Biochemist: An arginine on a strand of copper resistance protein C from Idiomarinaceae sits at the centre of this site, met by both chains of an antibody Fv. Numbering runs sequentially along each chain.

The target is: MKNLLKVALGAAMLLSISAHAHDELISSTPGDGTLLTASPSQIKLTFSGEVRLISVELLSDSGDTQALDFTMSRTAQAVKEIPVADDLSAGTYTVEWRAMSSDSHRMSGAFSFEVK

The starting Fv is: VH: QVQLVQSGAEVKKPGSSVKVSCKASGGTFSSYSIGWVRQAPGQGLEWVGSVVPIFGTANYARKFQGRVTITADKSSNIAYMELTSLRFEDTAVYYCAREPVKKGEGFVIIESSYMDVWGQGTTVTVSS VL: QSALTQPPSASGSPGQSVTISCTGTYNNIGKKNFVSWYQQHAGKVPKLMIFEVSKRPSGVPDRFSGSKSGNTASLTVSGLQAEDEADYYCSSLDTEDDEIVFGGGTKLTVL

Predicted structure:
């Protein structure tokens, strides 16, 4: 099995949506708190509205930065797909992100996943 | 009642680095962002960057990109600003300041973009 | 050169009103309500006076008020008192560049 099939095991996790929270992270792939049996080929972020993703970092449990193919765009998007440059070894990983919301607020957040 | 206490004055040579600390007391570090603002002698205020301590995410003014690193240690309630390749023009008082945040769903932090509590300032002098 | 333009000085007599302007762009003032104002007495740290254009923190007298029109924000100090003599800085978020920006400051003199 090729490493590309590992992405199919990623899970999206839906976040609770309040009546006034329209520019929040509503799901990610890998999902927060998920256990993957294979290294993901990409990080997918889905927001409740169109945002400008300013930065994204992928960190190992030792704090080392893992390579992502990310270029900041000034174009607002609700869905952003960020390729993971190299296969991830087994371990726990944290995604940290910053975005400008559609109503021009500075947002940041994080989620974690594990690779077997 | 949050108070921000900064490290003491520094005298540095051009080309060296300085690391200024900012310890928060009387509050929960996870409920705000820490911004860094400098003021050169006789000059105005200039934003350097900020950090959201709960995630460690930082943002820098483009003027300082590549020379500044802003970090936070949640366990000690200390934020740090390190500025490298110092120049004479970096002589200034460096302030840390609290930026209130709102929490959204799913551990989203929304920054308020104003600074309501200020540290006492740290004078950094760059001279040969 | 400051991203926001303020007059370098302003003055008034006790009891008068003084307005300090802060001019920027659509992206840093006109589009959204991120303007704040800071007071700095000589040798002291800055103090937040106004946030979100017109809101006052607890403990700031209501004689300090803020507003904006288009790309220009204004701080008005009414009932001017001697202790109002200080430098005043406007600040806002540049929503295009994701940076906090400041004005060059206005020295307010009470005559």

Structural biologist: That is Arg106, which starts out salt-bridged to VH Glu99 and VH Glu111. I label binder residues VH or VL; all others are the target's. Every structure and binding effect here is computed, not measured.

Biochemist: Is binding up, down or flat after VH Glu105Arg?

Structural biologist: Flat, as predicted. This CDR-H3 position rests against Glu24 either way. Arginine adds a salt bridge to it, but with no evident benefit, so the starting design stays.

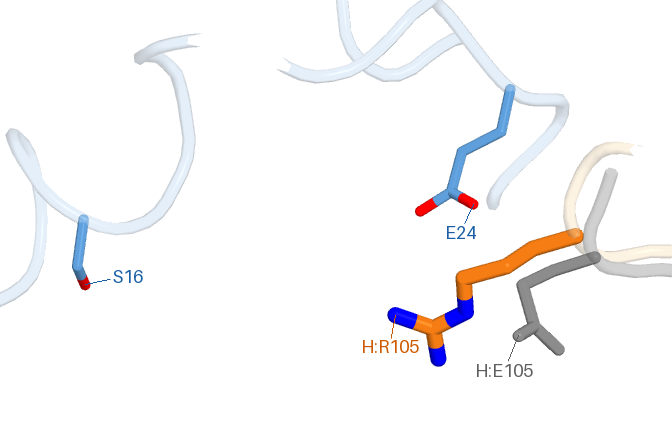
VH Glu105Arg near target Ser16 and Glu24, with the old side chain gray, the new one orange and target residues blue. Throughout, dashed lines are the polar contacts of just the one model drawn; the discussion ignores those that don't recur across predictions.

Biochemist: Does VH Asn59Lys gain or lose affinity?

Structural biologist: It loses a great deal of predicted affinity. The CDR-H2 asparagine lies against Arg98, whereas the mutant cannot be placed reliably. A positive charge beside that arginine is plausibly repelled.

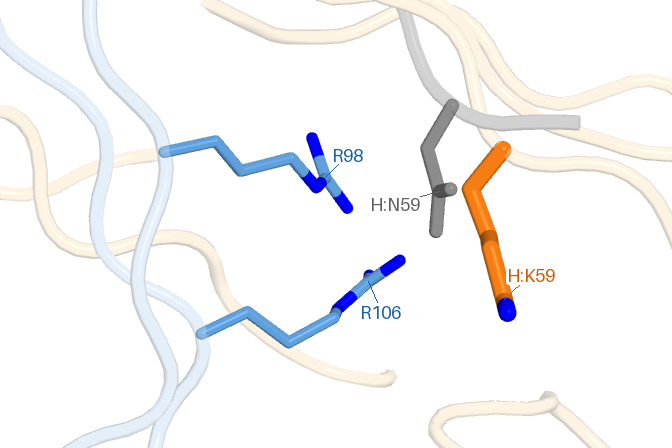
VH Asn59Lys with target Arg98 and Arg106.

Biochemist: Would you expect VH Glu99Arg + VH Glu111Thr to bind less well?

Structural biologist: Yes, far weaker binding is expected. Both glutamates pair with Arg106, and VH Glu111 also with Arg98. The mutant has no trustworthy pose. Removing two acids and adding a base probably suits this positive patch poorly, though I cannot separate the substitutions.

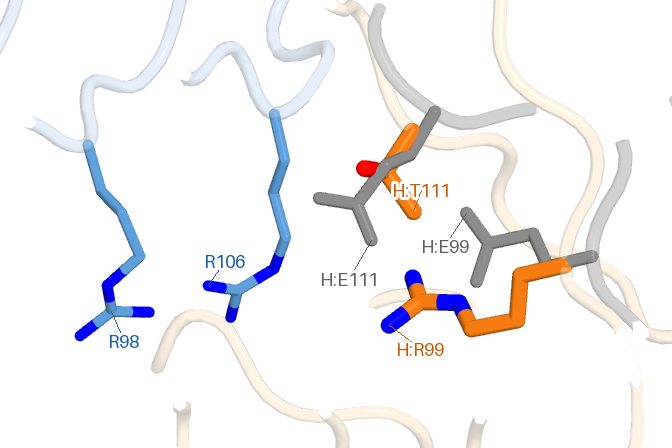
VH Glu99Arg + VH Glu111Thr with target Arg98 and Arg106.

Biochemist: Up, down or flat for VH Phe55Tyr + VH Ser113Phe?

Structural biologist: Sharply down in the prediction. VH Phe55 covers Ser108, Gly109 and Ala110, and VH Ser113 hydrogen-bonds to Arg106. No dependable arrangement emerges for the mutant. Phenylalanine cannot make the serine's bond and may crowd Arg106, but the tyrosine could contribute too.

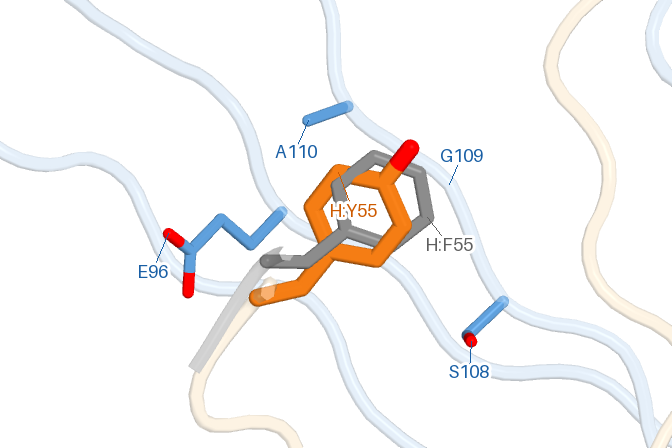
VH Phe55Tyr with target Glu96, Ser108, Gly109 and Ala110.

Biochemist: Is affinity gained or lost with VH Asn59Thr?

Structural biologist: Neither, by the prediction. Threonine leans on Arg98 as asparagine does, although VH Thr57 leaves Glu96. A small neutral residue seems acceptable where lysine is not. The start remains the best design so far.

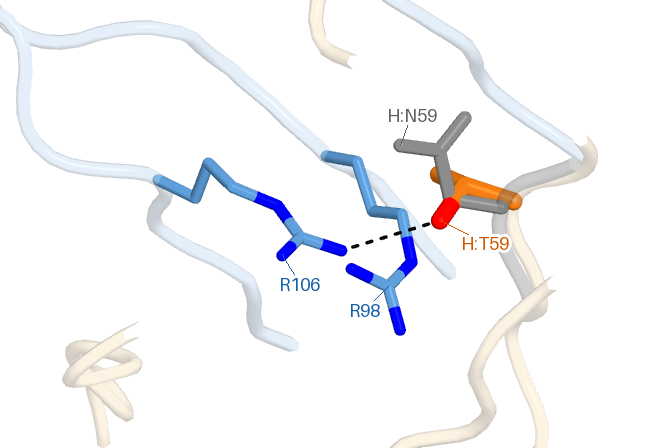
VH Asn59Thr with target Arg98 and Arg106.

Biochemist: Should I anticipate weaker binding from VH Gly104Leu?

Structural biologist: No, comparable binding is expected. Glycine has no consistent partner, and leucine reaches His22, but VH Glu105 loses touch with Glu24. Those changes may cancel, and glycine stays.

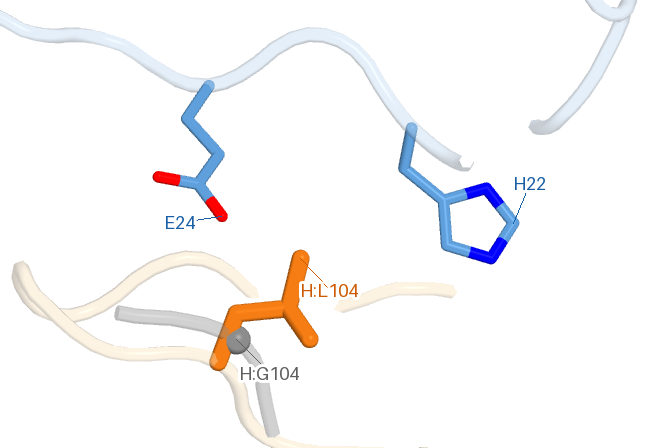
VH Gly104Leu near target His22 and Glu24, with the old binder laid onto the new pose.

Biochemist: Which way does binding go with VH Glu111Asp + VL Asp94Glu?

Structural biologist: Predicted binding is flat, so neither is kept. The shorter VH aspartate only grazes His105, giving up the salt bridges to Arg98 and Arg106 and the backbone bond to Arg106. VH Ile109 also loses its backbone bond to Ser108, while VL position 94 makes no lasting contact either way. New contacts may compensate: VH Thr57 bonds to Ser108, and VH Phe107 meets Glu24 and Trp97.

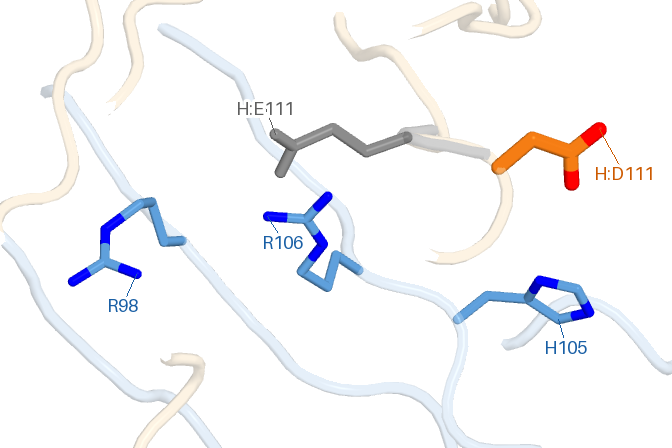
VH Glu111Asp with target Arg98, His105 and Arg106.

Biochemist: Does VH Gly56Ser lose or gain affinity?

Structural biologist: It gains predicted affinity and becomes the best design so far. Glycine hardly reaches Glu96, whereas serine hydrogen-bonds to it through the backbone. VH Thr57 trades packing on Glu96 for a similar bond and touches Glu57, and VH Phe55 now meets Glu96. Serine is less flexible than glycine, so it may steady CDR-H2 against the target.

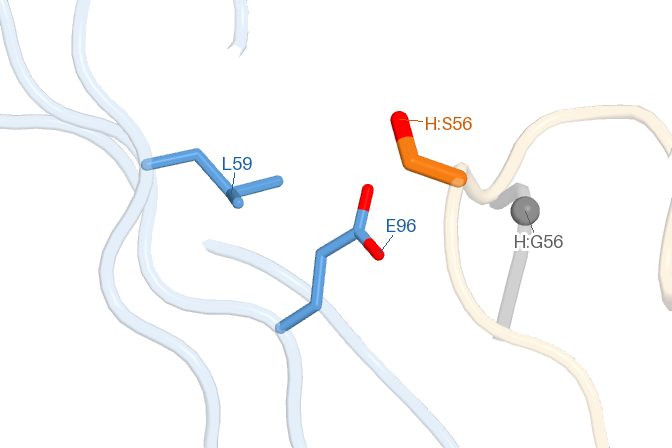
VH Gly56Ser with target Leu59 and Glu96.

Biochemist: Would VH Glu111Gln + VL Asp98Glu bind less well than that?

Structural biologist: No, better binding is expected, and both carry forward. Glutamine gives up the salt bridges but keeps its packing and backbone bond with Arg106, and VH Ser112 adds a backbone bond there. In CDR-L3, VL Asp98 pairs with Arg106 at this stage; the longer glutamate pairs with Arg52 instead, touching Ile54 as well as Met100. Either substitution could drive the gain, but charge at VH 111 looks dispensable here.

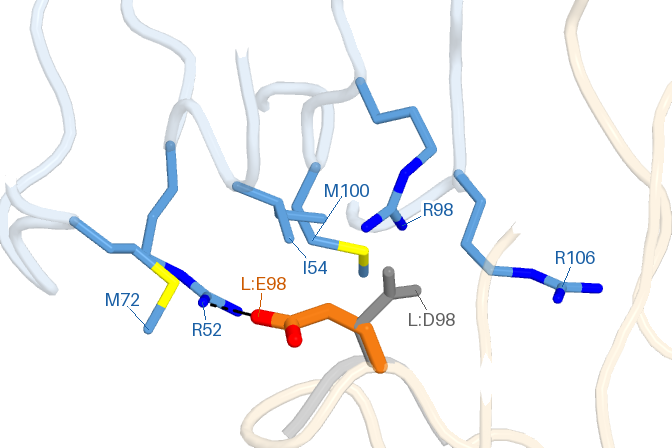
VL Asp98Glu with target Arg52, Ile54, Arg98, Met100 and Arg106.

Biochemist: Up, down or flat after VL Leu93Met?

Structural biologist: Flat in the model. Methionine keeps leucine's contact with Arg106 and adds Met100. Either hydrophobic side chain apparently serves, and leucine stays.

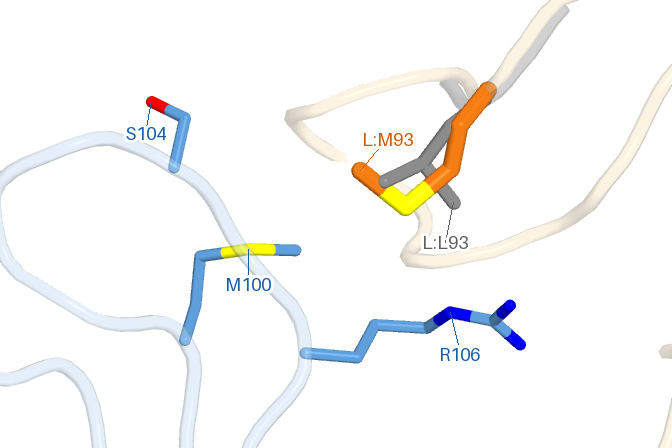
VL Leu93Met with target Met100, Ser104 and Arg106.

Biochemist: Is VH Phe55Leu + VH Ile109Tyr a gain or a loss?

Structural biologist: Neither is predicted, so the pair is set aside. Leucine retains only Ser108 of the ring's partners, and VH Thr57 loses its bond to Glu96. Tyrosine preserves isoleucine's main-chain bond with Ser108, which suggests that the backbone matters most at VH 109.

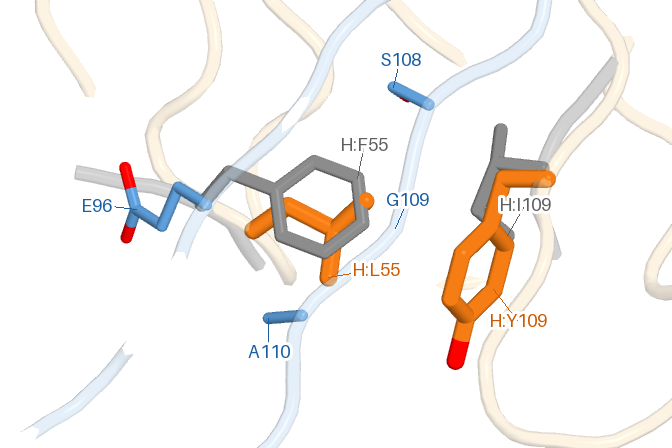
VH Phe55Leu + VH Ile109Tyr with target Glu96, Ser108, Gly109 and Ala110.

Biochemist: Would you anticipate weaker binding with VH Glu105Arg + VH Ser113Asn?

Structural biologist: No, stronger binding is predicted, making this the best design so far. Arginine replaces a like-charge encounter with Glu24 by a salt bridge. VH Ser113 by now only brushes Arg106, and asparagine hydrogen-bonds to it, although VH Ser112 loses its bond. VL Lys31 also bonds to Ser104, and VL Lys32 to the backbone of Asp103. The arginine alone is neutral in the starting design, so the gain may reflect the asparagine, the combination or the changed background.

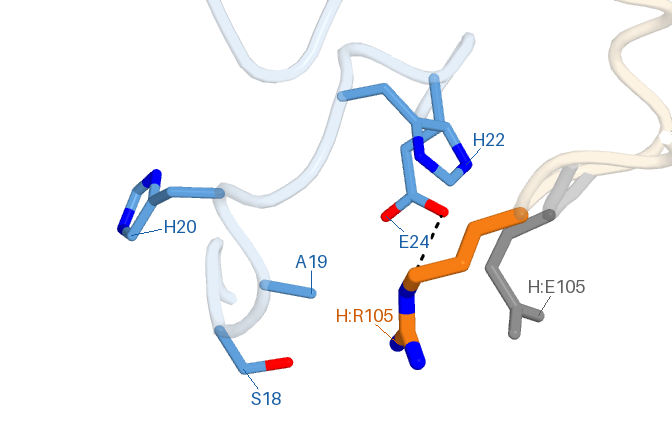
VH Glu105Arg with target His20, His22 and Glu24.

Biochemist: And binding after VH Phe55Asn: up, down or flat?

Structural biologist: Up, by the prediction, and it is kept. The ring spreads over Glu96 and Ser108 through Ala110; asparagine covers just Ser108 and Gly109 but hydrogen-bonds to Ser108. VH Thr57 also bonds to Ser108 and settles against Arg98, while the loop's backbone bonds to Glu96 disappear. Polar pairing with that serine may be worth more than broad aromatic cover.

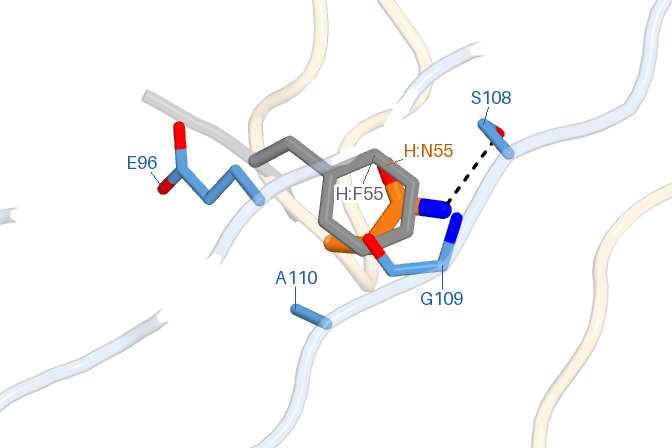
VH Phe55Asn with target Glu96, Ser108, Gly109 and Ala110.

Biochemist: Does VH Val52Gln gain or lose against that design?

Structural biologist: It loses computed affinity and is dropped. Both side chains merely skim Ser108, so direct contacts do not explain it. The effect may be indirect: VH Asn59 loses a hydrogen bond to Arg106, and VH Val108 comes away from Glu24 and Leu25.

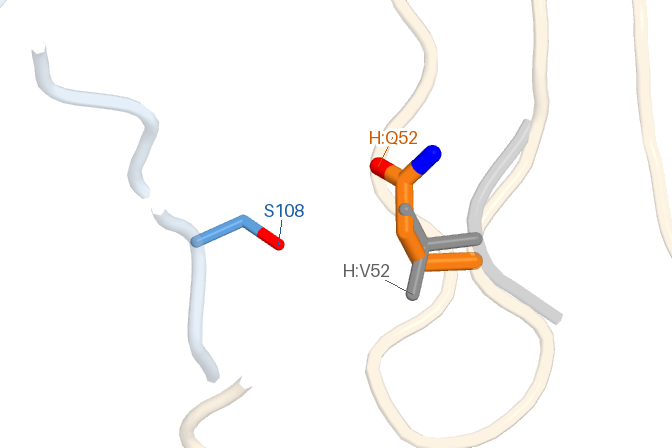
VH Val52Gln with target Ser108.

Biochemist: Would you expect VH Ile109Pro to bind less well?

Structural biologist: Yes, much weaker binding is expected. The main-chain bond to Ser108 goes, leaving faint contact with Arg106 through Ser108, and VH Asn59 switches its hydrogen bond from Arg106 to Arg98. Proline lacks an amide hydrogen and restricts the backbone, which probably spoils pairing with this strand.

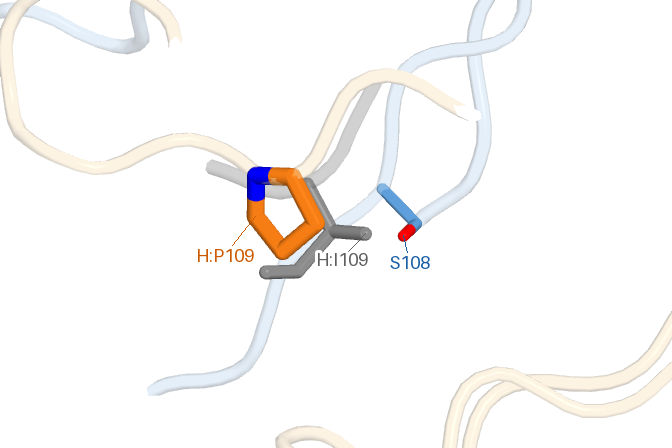
VH Ile109Pro with target Ser108.

Biochemist: Up, down or flat with VH Arg105Lys?

Structural biologist: The prediction is flat, and arginine stays. Lysine still lies against Glu24 but lacks the salt bridge, again suggesting that this bridge adds little.

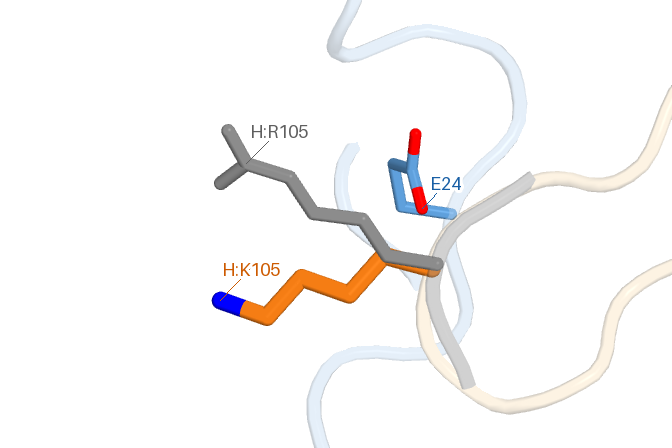
VH Arg105Lys with target Glu24.

Biochemist: Any gain or loss from VH Phe107Met?

Structural biologist: Neither, as modelled. Both residues make only glancing contact with Ser108 and Gly109, so little seems to be at stake. Phenylalanine stays.

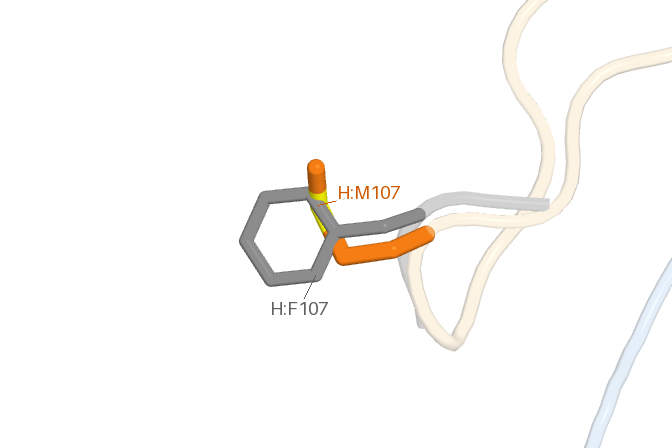
VH Phe107Met, with no target residue close enough to be drawn.

Biochemist: Which design comes out best overall?

Structural biologist: The one carrying VH Phe55Asn + VH Gly56Ser + VH Glu105Arg + VH Glu111Gln + VH Ser113Asn + VL Asp98Glu. It is predicted to bind far better than the start, with a confidently modelled interface.

Its sequence is: VH: QVQLVQSGAEVKKPGSSVKVSCKASGGTFSSYSIGWVRQAPGQGLEWVGSVVPINSTANYARKFQGRVTITADKSSNIAYMELTSLRFEDTAVYYCAREPVKKGRGFVIIQSNYMDVWGQGTTVTVSS VL: QSALTQPPSASGSPGQSVTISCTGTYNNIGKKNFVSWYQQHAGKVPKLMIFEVSKRPSGVPDRFSGSKSGNTASLTVSGLQAEDEADYYCSSLDTEDEEIVFGGGTKLTVL

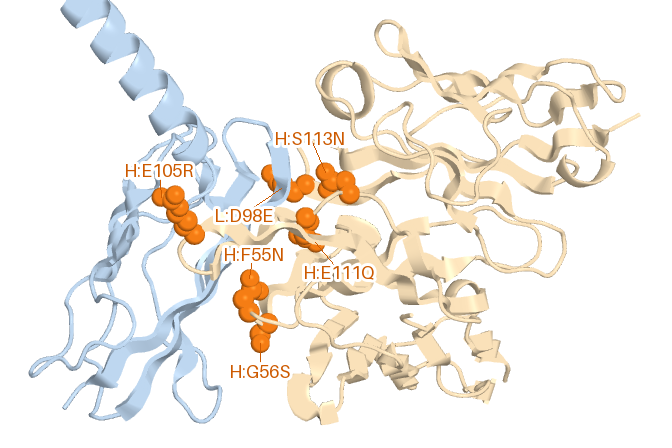
The final complex, with the target pale blue, the binder pale orange and side chains that differ from the start as orange spheres.

Biochemist: So what does this target want from a binder?

Structural biologist: The predictions favor a CDR-H3 that pairs its backbone with Ser108 and Arg106 through VH 109 and VH 111. Around Arg106 they favor an acid at VH 99 and neutral amides at VH 59, 111 and 113. In CDR-H2 they favor small polar residues, with VH Asn55 and VH Thr57 bonding to Ser108 and serine between them. VL Glu98 reaches Arg52, while VH Val108 and VL Leu93 supply hydrophobic packing. The preferences at VH 99, 111 and 113 and VL 98 rest on paired substitutions, so they are less certain.

The predictions argue against proline at VH 109, glutamine at VH 52, positive charge facing Arg98 or Arg106 and, tentatively, a bulky ring at VH 113.